# Substitutions in a minibinder against a DUF1902 protein

The target is a DUF1902 domain-containing protein from Alphaproteobacteria. Its site combines a helix, neighbouring strands and loops, including the amino terminus.

Target sequence: MGSLKSRRKSFTFNERTLEIRVVFDDDAEWTTWVYEDGHRLAAVASIEHETVVEGLTQGNDVIGDLIEASVSDVLAGDVELPPRKVS

Starting 93-residue binder: SKEERERRDRAVYIMLANMLTPDAQDALAEVKGQFARATTLEEANAIKSATIKKSMAEMTKRDFILHTAALLYLHKVAMKRLRKALGLPDPDN

Co-folded model of the target and the binder:
């Protein structure tokens, strides 16, 4: 488990191929984002680094759980997405 | 209290540092030296950002998570030291 880039999950929703990716920022938050064709569309959820550390010490994969929950939220229609780009 | 919170934060930092692999402990010691030599707030922030980028690319997931928590503590301490040295207000007040 060496690269955080492997923390991606692709799925299909409303005939769109989407991908959840996790990003860690300088404010010490992990955020899941919906991507389409390499473009960032929407934030889904975030957690603080402290929560990830606490999970790690308890043997829990909090980042993995966040990714799965984010996919579920998008599939449920709970995440507003911009209109599909027409080209 | 403020003093109790500070003692807890330092104790947590020591615990996190002890959980790292030897290579990650060496990396943490190096960044601690970088913060000690920093003379501006911008430099301390740049050290934090560059260290996150480097550790994300080079460390295991476990070491990155632990090291980043330790790094954030070191950054907080450095920012407090620098604000005091520069006569700037502490944003926690």
């Amino acid at each position: 488990m060496g690269s955080l880039k492997s923390r991606r999950k692709s799925f299909t929703f409303n005939e769109r191929t989407l991908e959840i990716r996790v990003v860690f920022d300088d404010d010490a938050e992990w955020t899941t984002w919906v991507y389409e064709d390499g473009h960032r569309l929407a934030a889904v959820a975030s957690i603080e680094h402290e929560t990830v550390v606490e999970g790690l010490t308890q043997g829990n994969d909090v980042i993995g759980d966040l990714i799965e929950a984010s996919v579920s939220d998008v599939l449920a229609g709970d995440v507003e997405l911009p209109p599909r780009k027409v080209s | 209290s403020k003093e109790e919170r500070e003692r807890r934060d330092r104790a947590v930092y020591i615990m996190l540092a002890n959980m790292l692999t030897p290579d990650a402990q060496d990396a943490l010691a190096e960044v601690k030296g970088q913060f000690a030599r920093a003379t501006t707030l911008e430099e301390a922030n740049a050290i934090k950002s560059a260290t996150i980028k480097k550790s994300m690319a080079e460390m295991t997931k476990r070491d990155f998570i632990l090291h980043t928590a330790a790094l954030l503590y070191l950054h907080k301490v450095a920012m407090k030291r620098l604000r005091k040295a520069l006569g700037l207000p502490d944003p926690d007040n």

Every structure and every gain, loss or tie described here was computed, not measured. Each step altered the baseline, the best design so far. Substituted positions belong to the binder, and their partners to the target.

## Step 1

The substitutions p.Lys48Pro and p.Leu66Ala replaced a helix 3 lysine hydrogen-bonded to the backbone of Asp26 and a helix 4 leucine resting on Leu56. Incorporating them was predicted to reduce affinity sharply. No reliable pose emerged; proline may have distorted the helix, while alanine offered less hydrophobic surface.

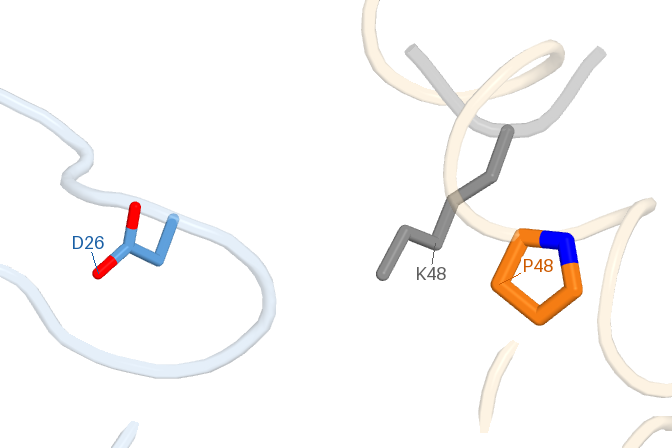
The p.Lys48Pro substitution by Asp26, with the old side chain gray, the new one orange and target residues blue. Throughout, dashed lines are the polar contacts of just the one model drawn; some don't hold up in repeat predictions, and the text doesn't count them.

## Step 2

Here p.Thr68Val changed a helix 4 residue lying against Phe24 and His49, and p.Leu88Glu a loop residue without a steady partner. The modelling suggested that this hindered recognition. Valine kept both partners and glutamate found none, leaving the decline unexplained.

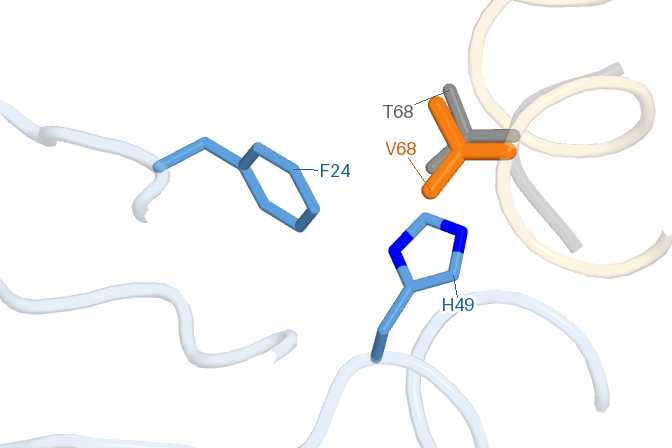
The p.Thr68Val substitution with Phe24 and His49.

## Step 3

Next, p.Ile52Glu and p.Leu72Ser replaced side chains touching Phe24 from helix 3 and Ala28 from helix 4, respectively. The predicted consequence was greatly weakened binding. The binder could not be placed confidently, plausibly because polar groups suited these nonpolar partners poorly.

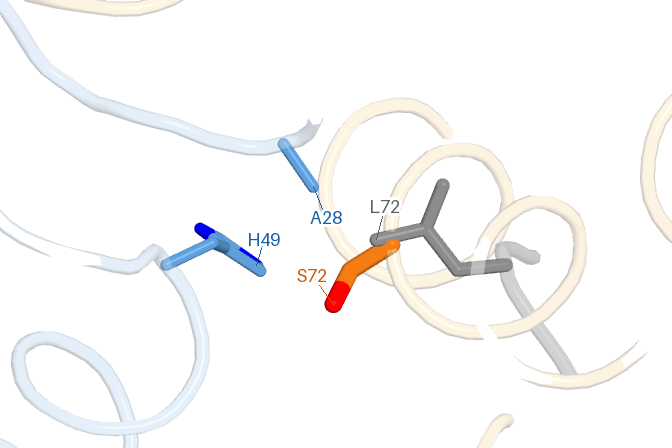
The p.Leu72Ser substitution with Ala28 and His49.

## Step 4

This step paired p.Leu72Ser with p.Ile65Leu. In helix 4, Ile65 had nestled against His49, Val52, Val53 and Leu56, its backbone hydrogen-bonding to His49. The variant was modelled as a far weaker binder. Its pose was uncertain, and either altered branching or the lost Ala28 packing could have contributed.

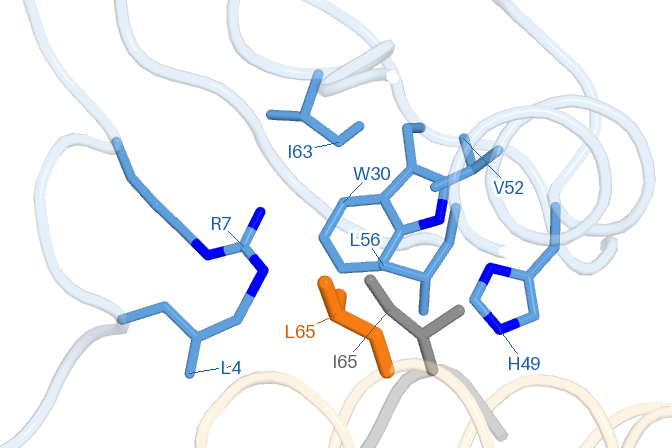
The p.Ile65Leu substitution amid target residues including Trp30, His49, Val52 and Leu56.

## Step 5

With p.Lys48Ile and p.Leu72Ala, the residues contacting Asp26 and Ala28 changed together. Against the baseline, this was predicted to leave a much poorer binder. No dependable pose appeared; isoleucine's side chain cannot hydrogen-bond, and alanine may have been too short.

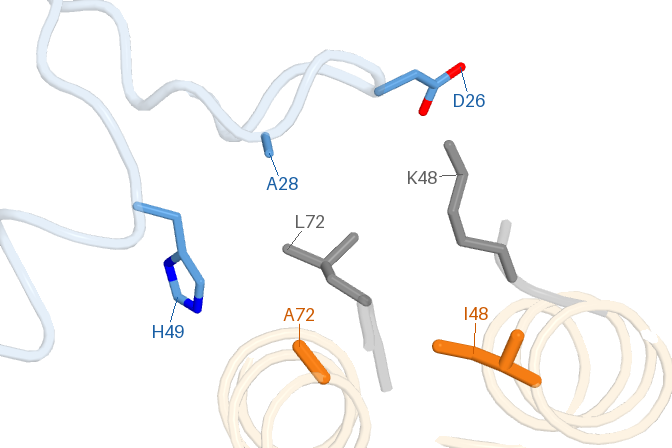
The p.Leu72Ala and p.Lys48Ile substitutions with Asp26, Ala28 and His49.

## Step 6

Then p.Lys48Ala removed the amine that bonded to Asp26, while p.Ala69Pro changed a helix 4 residue grazing His49 and Val53. Incorporating both was expected to cut affinity steeply. The pose was unresolved, perhaps reflecting the missing bond or a proline kink in helix 4.

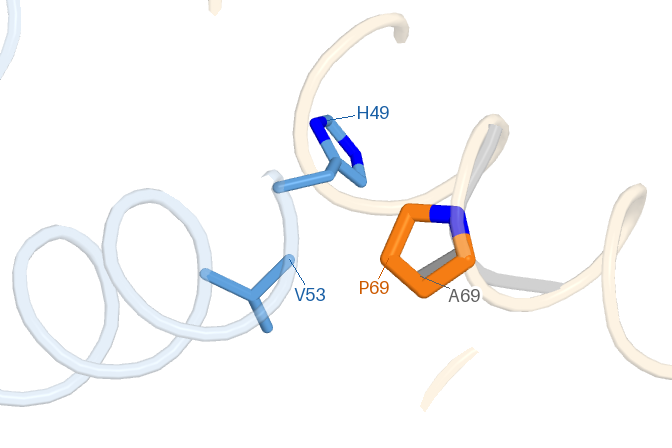
The p.Ala69Pro variant laid onto the earlier pose, with His49 and Val53.

## Step 7

The pair p.Met59Asn and p.Leu66Gln put amides in place of a loop methionine brushing Gly2 and the leucine on Leu56. Calculations suggested severely hindered recognition. No convincing pose formed, possibly because glutamine matched Leu56 poorly.

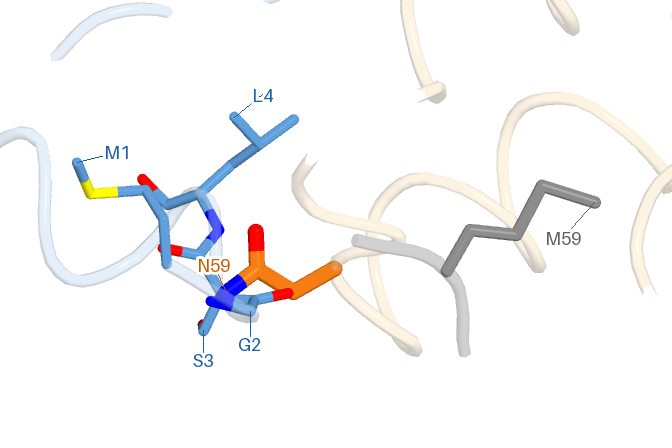
The p.Met59Asn variant laid onto the earlier pose, with target residues Met1 through Leu4.

## Step 8

Here p.Met59Gln, near Gly2, accompanied p.Ile65Leu, against the target helix. The computed consequence was weakened binding. Gln59 had no steady partner. Leu65 kept His49, Val52 and Leu56 but traded Val53 for Trp30, perhaps a less snug fit.

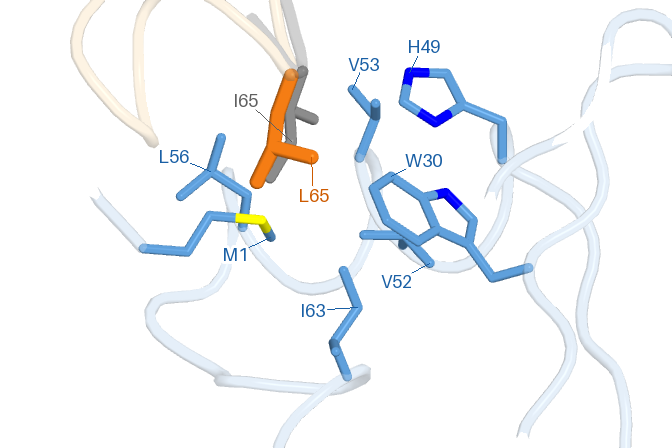
The p.Ile65Leu substitution amid target residues including Trp30, His49, Val52, Val53 and Leu56.

## Step 9

Aromatic rings replaced the residues by Gly2 and Leu56 through p.Met59Tyr and p.Leu66Phe. This variant was predicted to bind about as well as the baseline, which was retained. Tyr59 made no lasting contact, while Phe66 spread across Val53, Leu56 and Thr57, suggesting room for a larger hydrophobic group.

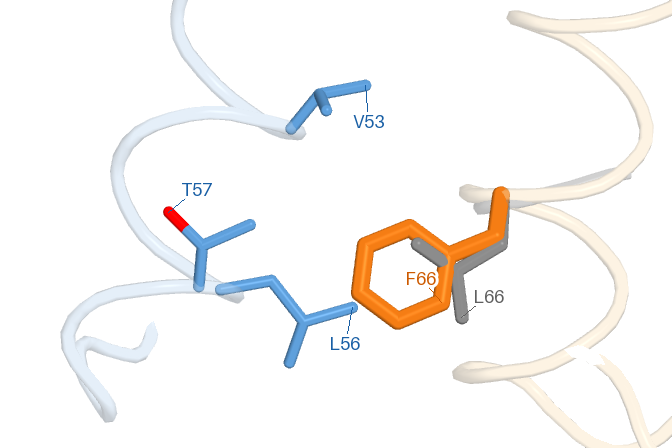
The p.Leu66Phe substitution with Val53, Leu56 and Thr57.

## Step 10

Now p.Leu66Phe, facing Leu56, joined p.Lys48Tyr, at the contact with Asp26. Against the baseline, the pair was predicted to give a far poorer binder. No trustworthy pose resulted. Since Phe66 had been tolerated in step 9, losing the lysine seemed the likelier cause.

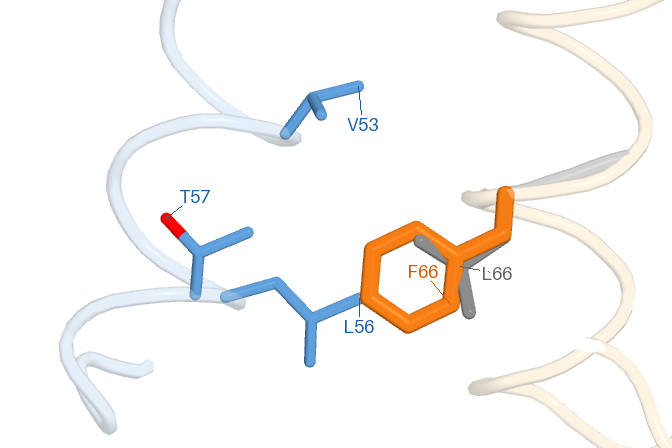
The p.Leu66Phe variant laid onto the earlier pose, with Val53, Leu56 and Thr57.

## Step 11

Together, p.Ile65Leu and p.Leu66Phe reshaped adjacent residues that shared Leu56 as a partner. Incorporating them was predicted to reduce affinity. The pose was uncertain, but a third setback involving Leu65 hinted that isoleucine's shape mattered.

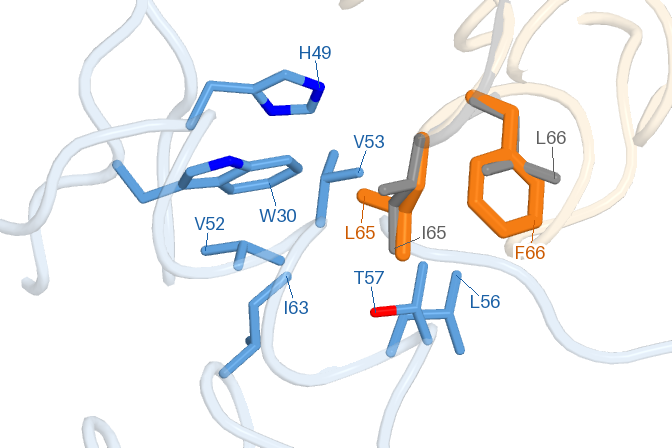
The p.Ile65Leu and p.Leu66Phe substitutions with target residues including Trp30, His49, Val53 and Leu56.

## Step 12

In the loop, p.Met59Phe and p.Thr60Asn replaced residues that skimmed Gly2 and, for Thr60, Met1 as well. The modelling suggested enhanced recognition, and both entered the baseline. Phe59 formed a backbone-to-backbone hydrogen bond with Met1, while Asn60 stayed marginal. The pair may have settled the loop against the target's amino terminus.

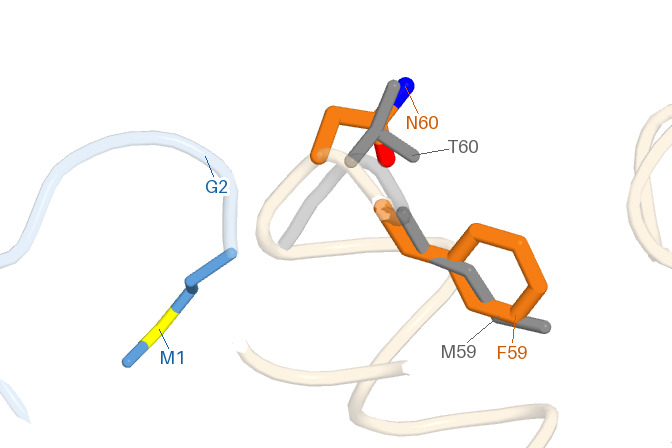
The p.Met59Phe and p.Thr60Asn substitutions with Met1 and Gly2.

## Step 13

Next, p.Ala50Lys changed a helix 3 residue without a steady partner, and p.Thr68Val the residue against Phe24 and His49. The predicted consequence was weakened binding. Lys50 found no partner and Val68 kept both. Binder Ile52 gained Asp26, but Met56 left Phe24 and Phe59 lost its bond to Met1, losses that may have outweighed the gain.

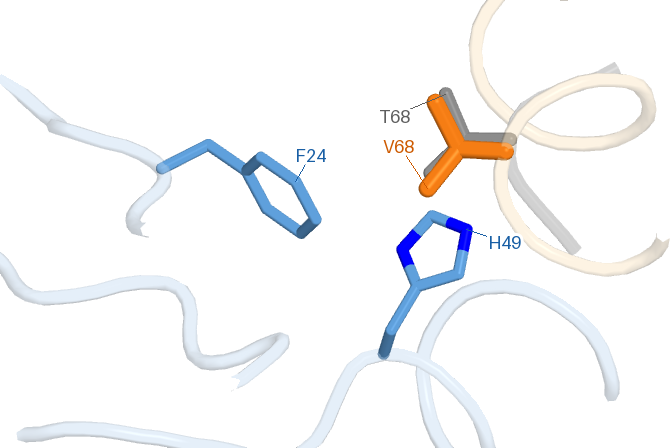
The p.Thr68Val substitution with Phe24 and His49.

## Step 14

This time p.Thr68Val, by Phe24 and His49, came with p.Lys61Glu. That helix 4 lysine had touched Met1 and Ile63 and formed a salt bridge with target Asp61. The variant was modelled as a stronger binder and became the baseline.

Glu61 lay against Leu4 and Arg7 and formed a salt bridge with the arginine, despite the like charge of Asp61 nearby. Val68 kept its partners. Binder Met56 and Phe64 gained Leu4 and Ile65 gained Trp30, although Phe59 lost its bond to Met1. As Val68 had appeared in two setbacks, the charge reversal was the likelier source of the gain, though it was never tested alone.

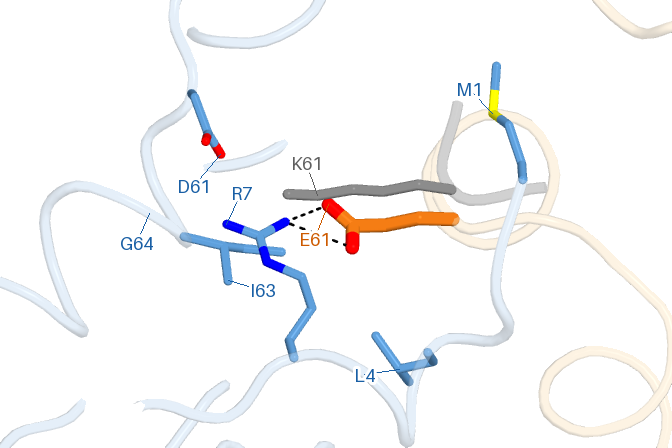
The p.Lys61Glu substitution with target residues including Leu4, Arg7 and Asp61.

## Step 15

Charges came with p.Asn60Asp, at a residue grazing Met1, and p.Ala69Lys, at one now resting on Val53. Against the baseline, this was predicted to leave a poorer binder. Asp60 had no steady contact, while Lys69 kept Val53 and added a salt bridge to Glu50. Its bulk may have cost more than that bridge returned.

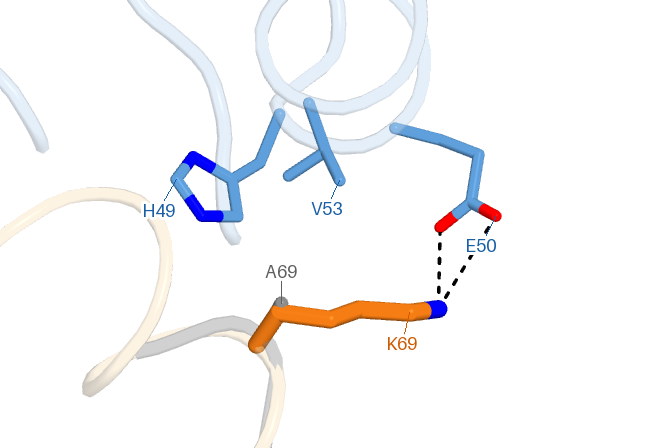
The p.Ala69Lys substitution with His49, Glu50 and Val53.

## Step 16

In helix 1, p.Arg10Phe replaced a residue without steady target contact, while p.Ala69Gly removed the methyl group on Val53. Incorporating them was predicted to boost affinity, and both were carried forward.

Phe10 found no partner, but the Gly69 backbone hydrogen-bonded to His49. Binder Leu16 now reached Val53, Met19 reached Thr57 and Leu72 reached His49. Glycine may have allowed a closer approach, though an indirect contribution from Phe10 remained possible.

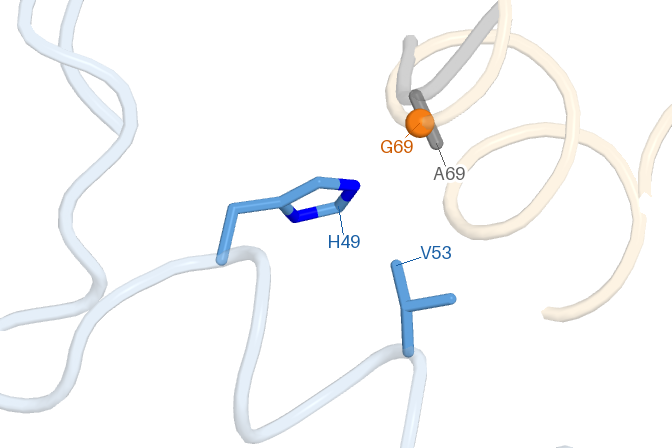
The p.Ala69Gly substitution with His49 and Val53.

## Step 17

The substitution p.Glu61Gln neutralized the partner of Arg7, and p.Phe64Tyr added a hydroxyl to a helix 4 ring lying against Leu4, Phe24 and Trp30. Calculations suggested greatly hindered recognition.

Gln61 touched Arg7 without a salt bridge, and Tyr64 lost Leu4. Binder Met19, Met56 and Ile65 also parted from Thr57, Phe24 and Trp30, respectively. The missing charge, a hydroxyl in a nonpolar patch, or both probably loosened the interface.

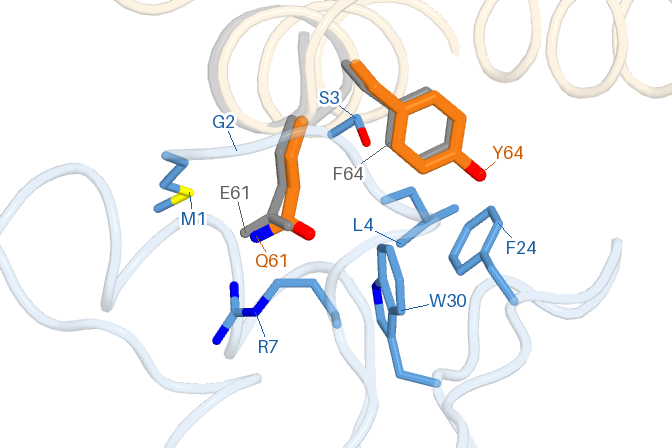
The p.Glu61Gln and p.Phe64Tyr substitutions with target residues including Leu4, Arg7, Phe24 and Trp30.

## What the target wants

The best design came from step 16 and carried p.Arg10Phe, p.Met59Phe, p.Thr60Asn, p.Lys61Glu, p.Thr68Val and p.Ala69Gly. It was predicted to bind far better than the start, with a confidently modelled interface.

Final binder: SKEERERRDFAVYIMLANMLTPDAQDALAEVKGQFARATTLEEANAIKSATIKKSMAEFNERDFILHVGALLYLHKVAMKRLRKALGLPDPDN

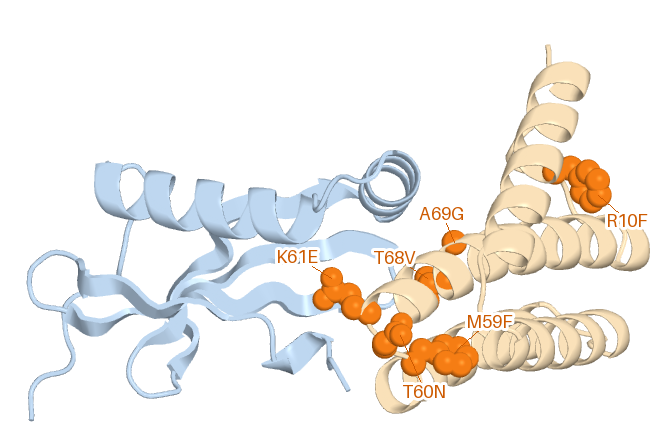
The final complex, with the target pale blue, the binder pale orange and side chains differing from the start as orange spheres.

The predictions favored a largely hydrophobic face centred on binder helix 4: Phe64 against Leu4, Phe24 and Trp30, Ile65 against Trp30 and the target helix, leucine or phenylalanine at 66 on Leu56, and Leu72 on Ala28 and His49. Threonine and valine at 68 both reached Phe24 and His49. Binder Ile52 and Met56 covered Phe24, while Leu16 and Met19 met Val53 and Thr57.

Around that core, they favored an acid at 61 facing Arg7 and glycine at 69 beside His49, with binder Ser49 hydrogen-bonded to Asp26. Lys48 seemed worth keeping, since every variant replacing it fared much worse, although its original bond was not among the final contacts.

Because substitutions came in pairs, individual blame remained tentative. The predictions nonetheless argued against helical prolines, leucine at 65, tyrosine at 64, lysine at 69, and small or polar replacements for the hydrophobic residues at 52, 66 and 72.